Our starting design is a minibinder of 73 residues, and its target is CutA, the divalent-cation tolerance protein from Pseudomonadota. None of the binders we will look at has been made or tested; their structures and binding effects are all predictions.

The target sequence: MRDYLLILCNCPDEATATAISTQLLQQRLVACVNRLPAVQSSYIWQGKLEQAVEIQLQLKAPKRNFTAIEQAISAIHPYAVPEIIAVEFCQLNQAYAAWINEVTCD

The starting design: GKKLSEAEWREKLLPYIRYMINKLRNAVRNKASKDKIDRLAEAIYNLLEAVRGLGGEKEKKELKKEVEEILAQ

Modelled complex:
């Protein structure tokens, strides 16, 4: 459904991943956080190939919360330009959608 | 690399903590549920601990006092 997002954010360490996860869950901005450890990241920074081991957060949330989620991640993340990208759900089961709505409703 | 220094990270985080303190103040003023107030306070305490870990012990102490004053209202 177009009303829900999978949001991806890579973190440099466990402390960052925990801080972001806790903030988003405690503010009821996301329903769920999945954490993928040991993601190998490669990128060009200032003309040099850099490599890092990162932690990927996968967030499930209502689309309406994206701005607040982005604001929280951007404020907490130790990178100058944090990765915050989203994909809309094409399909999800009704019970899961209802649960997302319930846990992200104040 | 692309990572901020500890000082830059602390300076970026502090405005967000103040924003969160304002959310808590408004929630208390508007008589939000105990659950919502507790969640906001816990989120703020976690951010204050992160600031302390970035060398912000003075800032943590000052902002925690403000949070405690709000919760005492």
């Amino acid at each position: 459904m177009r009303d829900y997002l999978l949001i991806l954010c890579n973190c440099p360490d466990e402390a960052t991943a925990t801080a972001i996860s806790t903030q988003l869950l405690q503010q009821r901005l996301v329903a769920c956080v999945n954490r993928l450890p040991a993601v190998q990241s490669s990128y060009i920074w200032q003309g040099k190939l850099e490599q890092a081991v990162e932690i990927q957060l996968q967030l499930k949330a209502p689309k309406r919360n994206f701005t607040a989620i982005e604001q929280a991640i951007s404020a907490i993340h130790p990178y100058a330009v944090p990765e915050i990208i989203a994909v809309e759900f094409c399909q999800l089961n009704q019970a899961y959608a209802a649960w997302i709505n319930e846990v992200t409703c104040d | 690399g692309k990572k901020l220094s500890e000082a830059e990270w602390r300076e970026k985080l502090l405005p967000y903590i103040r924003y969160m303190i304002n959310k808590l103040r408004n929630a208390v003023r508007n008589k939000a549920s105990k659950d919502k107030i507790d969640r906001l306070a816990e989120a703020i305490y976690n951010l204050l601990e992160a600031v302390r870990g970035l060398g912000g012990e003075k800032e943590k102490k000052e902002l925690k006092k403000e949070v405690e004053e709000i919760l005492a209202q």

The binder meets CutA with an N-terminal loop and two helices. In the loop, Lys2 and Leu4 form backbone-to-backbone hydrogen bonds with target Ala80 and Pro78, respectively. Helix 1 lays Trp9, Lys12, Leu13 and Tyr16 along the target's Ala72 to Tyr79 stretch, and also reaches target Gln27. Helix 2 gathers around target Gln26, while its Arg39 forms a salt bridge with target Asp106. This design is our first running best.

## Mutant 1: Met20Tyr/Ala43Ser

Assessed for target binding, Met20Tyr/Ala43Ser is predicted to bind far less strongly than the running best. Before the swaps, Met20 in binder helix 1 rests against target Gln27, and Ala43 in helix 2 against target Gln26. Afterwards, the binder has no reliable placement. A bulky ring and an extra hydroxyl may fit poorly here, but we cannot separate their effects. We keep the starting design.

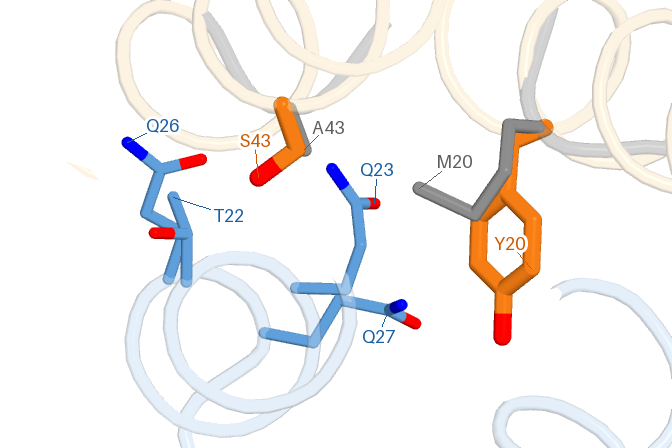
Met20Tyr/Ala43Ser is laid onto the earlier pose near target Gln26 and Gln27, with old side chains gray, new ones orange and target residues blue. These views use one predicted model apiece and draw its polar contacts as dashes; some don't hold up in repeat predictions, and the text doesn't count them.

## Mutant 2: Gly1Pro/Lys3Tyr

In this model, Gly1Pro/Lys3Tyr appears to leave the binder better at binding the target. In the binder's loop, Gly1 only grazes target Trp45, whereas Pro1 sits against target Tyr43 and Tyr79. Tyr3 keeps the lysine's contact with target Tyr79 and adds target Pro12 and Pro78. Proline and aromatic rings often pack well together, which may explain the pair's benefit.

Elsewhere, binder Asp35 gains a salt bridge with target Arg28, while binder Trp9 leaves target Pro78 and binder Lys12 loses its hydrogen bond to target His77. We carry both swaps forward.

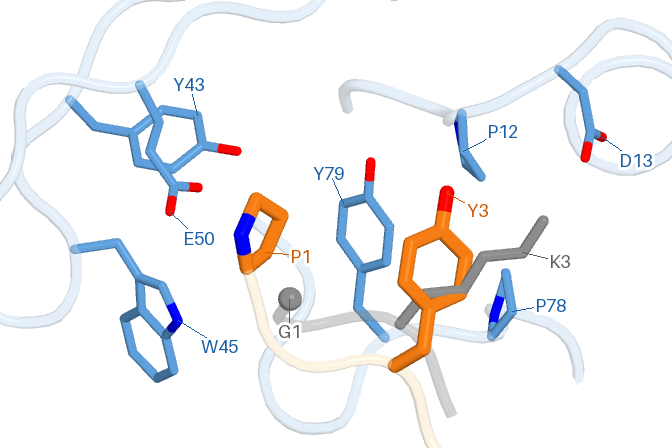
Gly1Pro/Lys3Tyr is shown with target Pro12, Tyr43, Trp45, Pro78 and Tyr79.

## Mutant 3: Pro1Gly/Tyr3Ile

Benchmarked against the running best, Pro1Gly/Tyr3Ile ranks far lower for predicted binding. These swaps remove the rings that meet target Pro12, Tyr43, Pro78 and Tyr79, and no dependable pose emerges. Lost packing and a floppier glycine terminus are both plausible causes. Pro1 and Tyr3 stay in the binder.

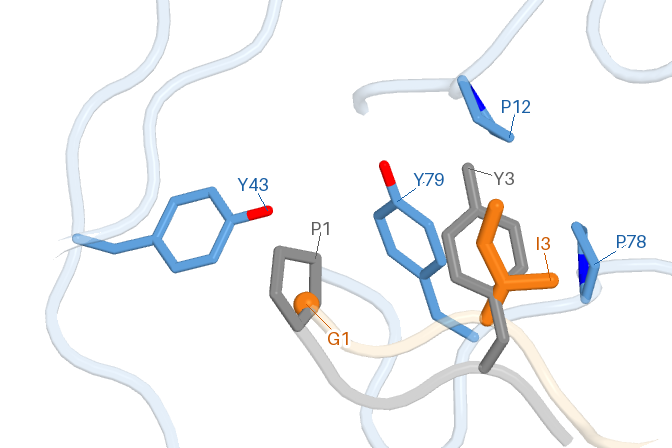
Pro1Gly/Tyr3Ile appears beside target Pro12, Tyr43, Pro78 and Tyr79.

## Mutant 4: Lys12Leu

With Lys12Leu, this binder is expected to grip the target far worse. In the running best, this helix 1 lysine only brushes target Ser74, Ala75, Tyr79 and Ala80, yet with leucine the pose becomes uncertain. Such light contacts don't explain the drop. Lysine does donate hydrogen bonds to the target backbone in the starting design, so perhaps that ability matters. We keep it.

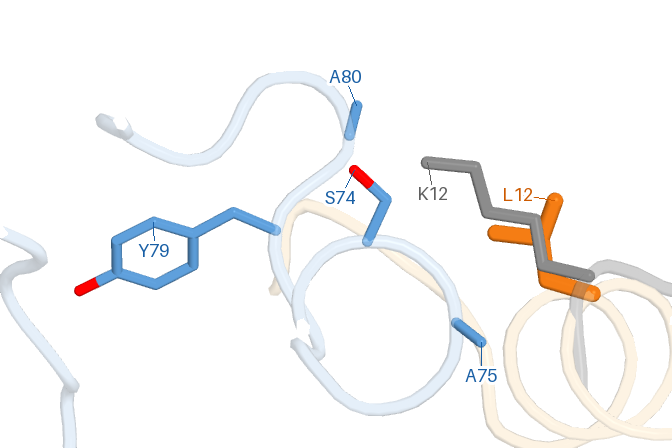
Lys12Leu is overlaid on the earlier pose, by target Ser74, Ala75, Tyr79 and Ala80.

## Mutant 5: Leu4Val/Lys36Ile/Asn46Gly

When we assess Leu4Val/Lys36Ile/Asn46Gly, its computed binding is much weaker than that of the running best. In the binder's loop, the shorter Val4 keeps the backbone hydrogen bond to target Pro78 but stops packing against that residue and Tyr79. In helix 2, Ile36 loses the lysine's contact with target Asp106, and Gly46 gives up the hydrogen bond to target Gln26. Binder Arg39 also loses its salt bridge. Any of these losses could contribute, and we keep none of the swaps.

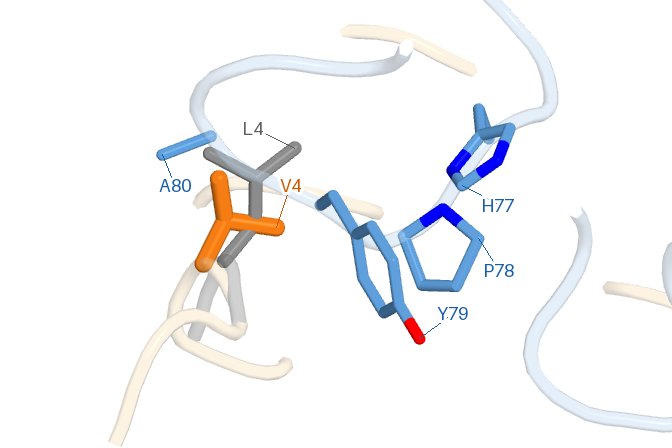
Leu4Val is shown against target His77, Pro78, Tyr79 and Ala80.

## Mutant 6: Asn46Glu

As modelled, Asn46Glu leaves the binder worse at binding the target. Asn46 in binder helix 2 hydrogen-bonds to target Gln26, while the longer, charged glutamate leans on target Thr22 instead. That contact may not repay the lost bond, so asparagine stays.

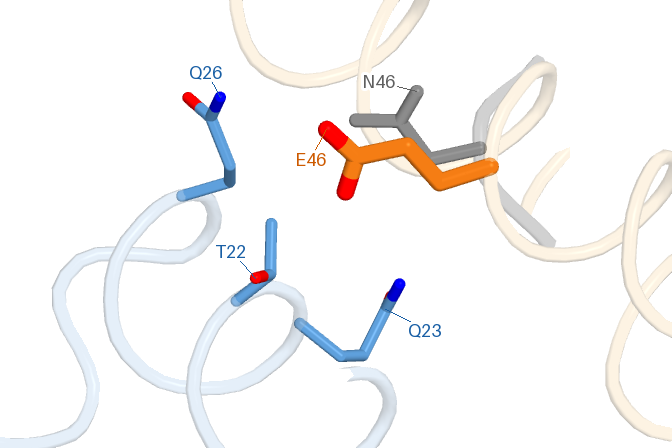
Asn46Glu appears with target Thr22, Gln23 and Gln26.

## Mutant 7: Lys2Tyr/Arg39Asp

Set against the running best, Lys2Tyr/Arg39Asp ranks much lower for computed binding. Lys2 in the binder's loop lies against target Trp45 and Ala80, and Arg39 in helix 2 pairs with target Asp106. The mutant cannot be placed with confidence. Aspartate would put a negative charge where a positive one meets an acid, though the tyrosine may also do harm. Both swaps are dropped.

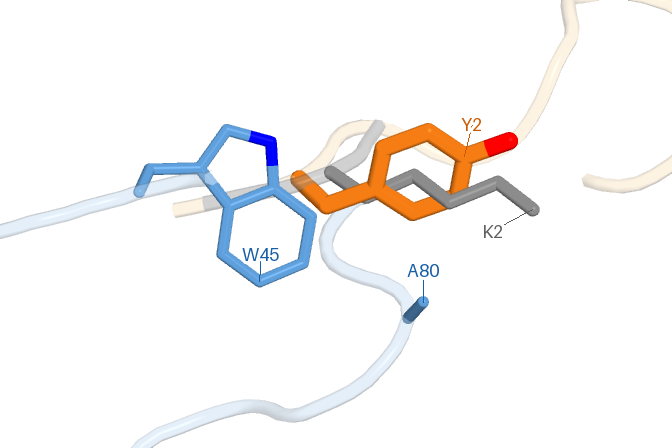
Lys2Tyr is shown next to target Trp45 and Ala80.

## Mutant 8: Met20Gly/Ala43His

With Met20Gly/Ala43His, the binder's predicted grip is far worse. Binder Met20 normally touches target Gln27, and binder Ala43 is close enough for a backbone hydrogen bond with target Gln23. No trustworthy pose remains after the swaps. Glycine removes packing and may loosen helix 1, while histidine may crowd the face of helix 2. The running best stands.

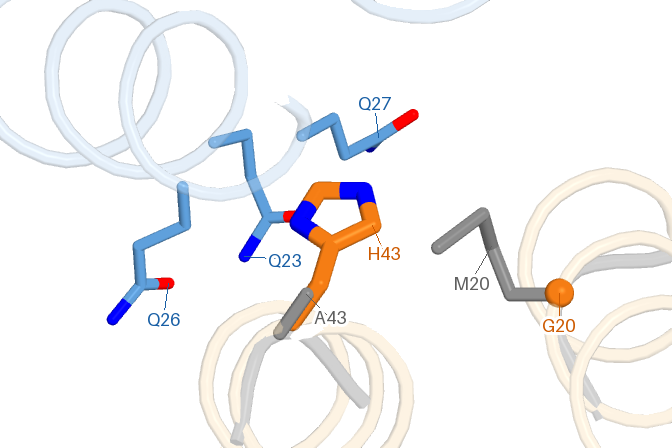
Met20Gly/Ala43His is laid onto the earlier pose beside target Gln23, Gln26 and Gln27.

## Mutant 9: Trp9Arg

Trp9Arg is predicted to bind the target far more strongly than the running best. In binder helix 1, tryptophan rests on target Ile76 and hydrogen-bonds to its backbone. Arginine lies against target Pro78 instead. Notice that a hydrogen bond disappears, so the contacts alone don't account for the gain. A flexible, charged side chain may simply suit this spot better than a large ring. We carry Arg9 forward.

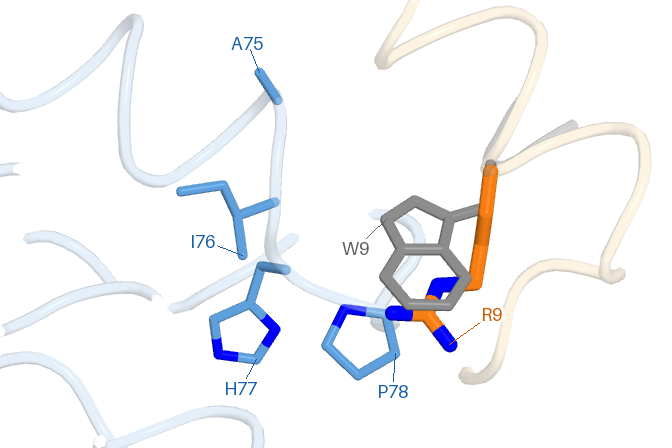
Trp9Arg is shown with target Ala75, Ile76, His77 and Pro78.

## Mutant 10: Asn46Met

In this model, Asn46Met appears to make the binder much worse at binding the target. Methionine lacks the amide that links this helix 2 position to target Gln26, and the mutant has no convincing pose. We might infer that the hydrogen bond matters in this particular sequence context. We retain asparagine.

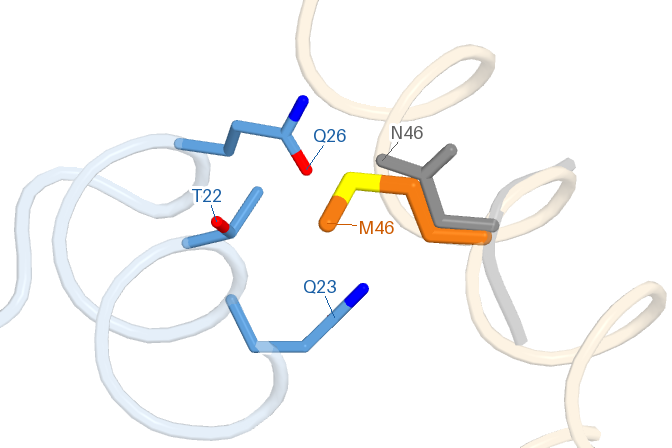
Asn46Met is overlaid on the earlier pose near target Thr22, Gln23 and Gln26.

## Mutant 11: Leu4Phe/Arg9Met/Leu13Ala

Compared with the running best, Leu4Phe/Arg9Met/Leu13Ala ranks far lower for modelled binding. Binder Phe4 keeps the backbone bond to target Pro78 but loses leucine's packing there. In helix 1, Met9 adds target Ile76 and His77 to arginine's Pro78 contact, while Ala13 hardly reaches target Ala75, where leucine sits. Binder Arg39 also loses its hydrogen bond to the backbone of target Gln26. Lost leucine packing or lost charge may outweigh the new contacts. We discard the set.

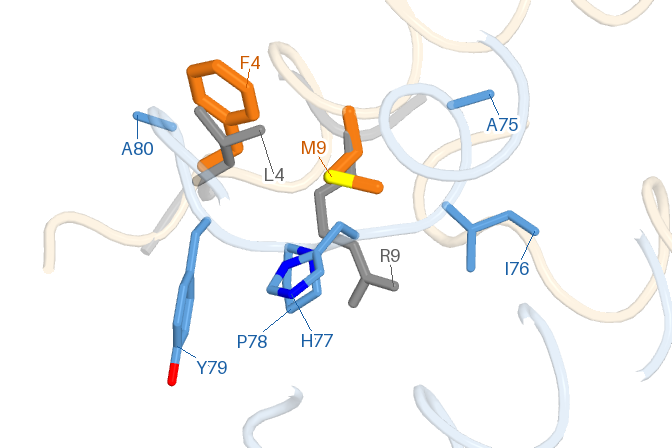
Leu4Phe and Arg9Met appear along target Ala75 through Ala80.

## Mutant 12: Arg9Tyr/Arg39Ser

With Arg9Tyr/Arg39Ser, we expect a much poorer grip on the target. Binder Tyr9 trades target Pro78 for packing and hydrogen bonding at Ile76, much like the earlier tryptophan. Binder Ser39 merely skims target Gln26, losing arginine's hydrogen bond there, its packing against target Arg28 and its salt bridge with Asp106. The bridge from binder Asp35 to target Arg28 goes too. Dismantling this polar network probably hurts, though either swap could be responsible. Both arginines stay.

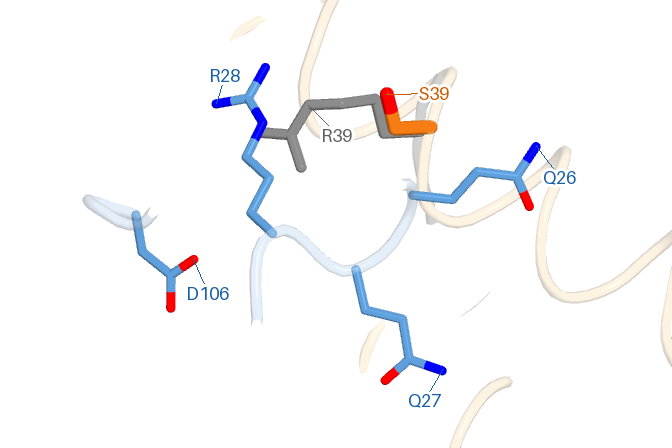
Arg39Ser is shown with target Gln26, Gln27, Arg28 and Asp106.

## Mutant 13: Glu42His

Assessed for binding, Glu42His is computed to hold the target about as strongly as the running best. Either side chain at this helix 2 position only grazes target Gln26, which may explain the tolerance. Binder Arg39 loses its hydrogen bond to that residue's backbone at no evident cost. Without a gain, we keep glutamate.

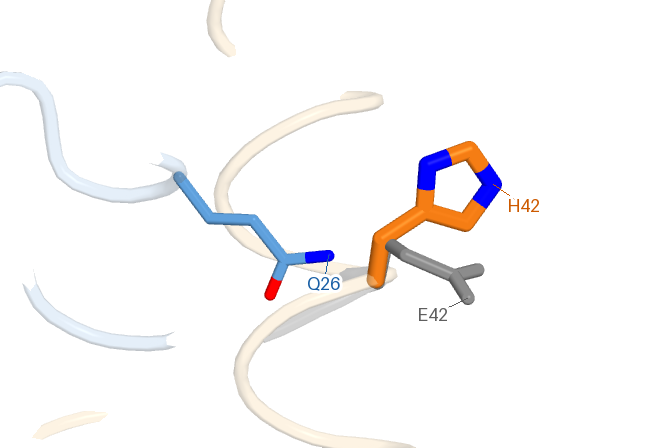
Glu42His appears beside target Gln26.

## Mutant 14: Asn26Glu

In the model, Asn26Glu leaves the binder essentially no better or worse at binding. This is the binder's own position 26, in helix 1, and neither side chain makes lasting contact with CutA, so the added charge presumably goes unfelt. The swap is not retained.

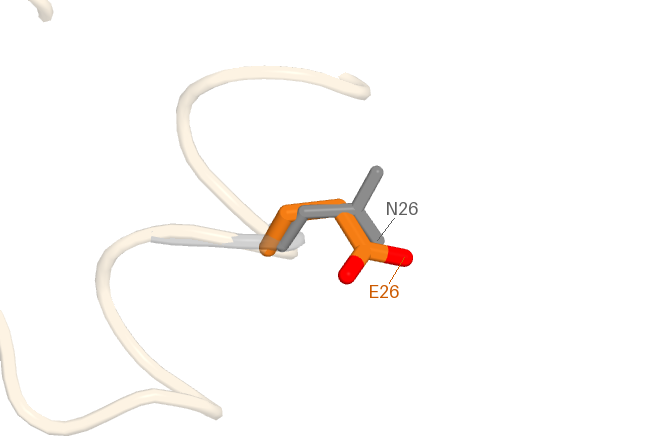
Asn26Glu is shown with no target residue close enough to draw.

## Mutant 15: Tyr3Val/Tyr19Phe/Asn46Met

Benchmarked against the running best, Tyr3Val/Tyr19Phe/Asn46Met ranks higher for predicted binding. In the binder's loop, Val3 keeps target Tyr79 but lets go of target Pro12. In helix 1, Phe19 settles against target Gln71, which tyrosine scarcely reaches. In helix 2, Met46 replaces the hydrogen bond to target Gln26 with packing. Binder Lys12 gains a hydrogen bond to the backbone of target Tyr79, and binder Arg39 now bonds to target Gln26 through its own backbone instead of its side chain.

Remember that Asn46Met alone is predicted to be very costly. Its effect seems to depend on its companions, though we cannot credit any one swap. All three go forward.

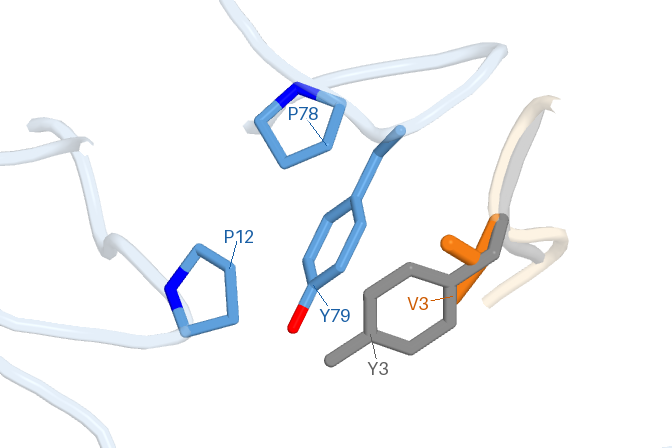
Tyr3Val is shown with target Pro12, Pro78 and Tyr79.

## Mutant 16: Leu47Ile

With Leu47Ile, this binder is predicted to grip the target worse. Leu47 in binder helix 2 touches both target Gln23 and Ile76, while isoleucine reaches only Gln23. Branching closer to the backbone probably spoils the fit, and a new contact from binder Leu13 to target Ile76 apparently doesn't compensate. Leucine stays.

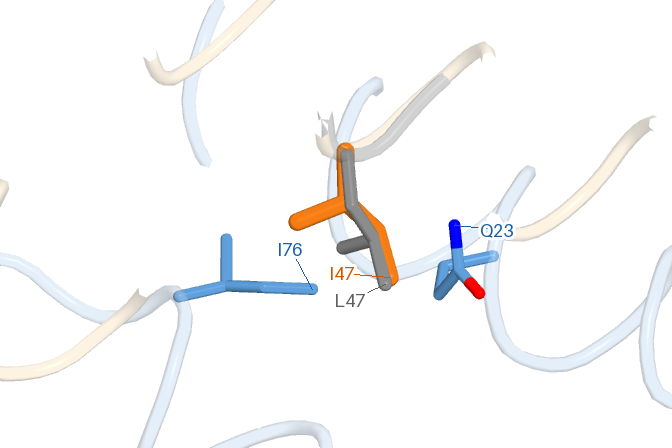
Leu47Ile appears with target Gln23 and Ile76.

## What CutA wants from a binder

The best design overall is mutant 15, which carries Gly1Pro/Lys3Val/Trp9Arg/Tyr19Phe/Asn46Met relative to the start. Its predicted binding is far better than the starting design's, and its interface is modelled with confidence.

The final sequence: PKVLSEAERREKLLPYIRFMINKLRNAVRNKASKDKIDRLAEAIYMLLEAVRGLGGEKEKKELKKEVEEILAQ

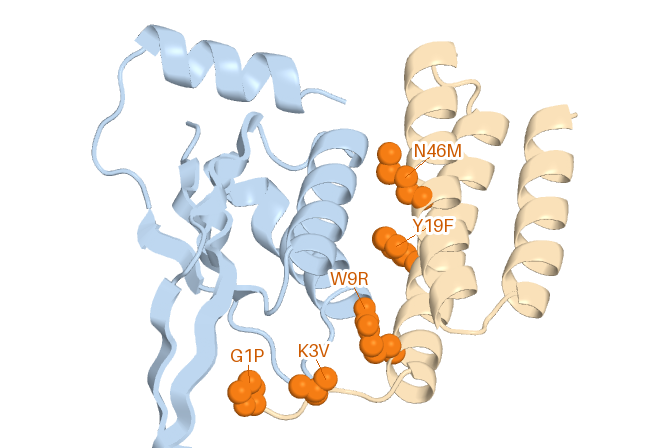
The whole final complex shows the target in pale blue and the binder in pale orange, with side chains that differ from the start as orange spheres.

So what do the predictions favor? First, they favor a binder loop that hugs target Pro78, Tyr79 and Ala80, with backbone hydrogen bonds from Lys2 and Leu4, proline at position 1, and valine or tyrosine at 3. All the evidence on these side chains comes from combined swaps.

In binder helix 1, they favor long, positively charged residues at 9 and 12, with Trp9Arg the clearest single gain. Leu13, Tyr16, Phe19 and Met20 supply nonpolar and aromatic packing against the target's helices.

In binder helix 2, they favor Arg39 facing target Asp106, alongside Asp35 facing target Arg28, and leucine at 47 to span target Gln23 and Ile76. Binder position 46 takes asparagine, or methionine when Val3 and Phe19 accompany it. Binder positions 26 and 42 each tolerate the one swap tried.

Finally, the predictions argue against Lys12Leu, Asn46Glu, Leu47Ile and Asn46Met on its own. More tentatively, they discourage aromatic rings at binder position 9, larger residues at 43, and replacing Leu4, Met20 or Arg39.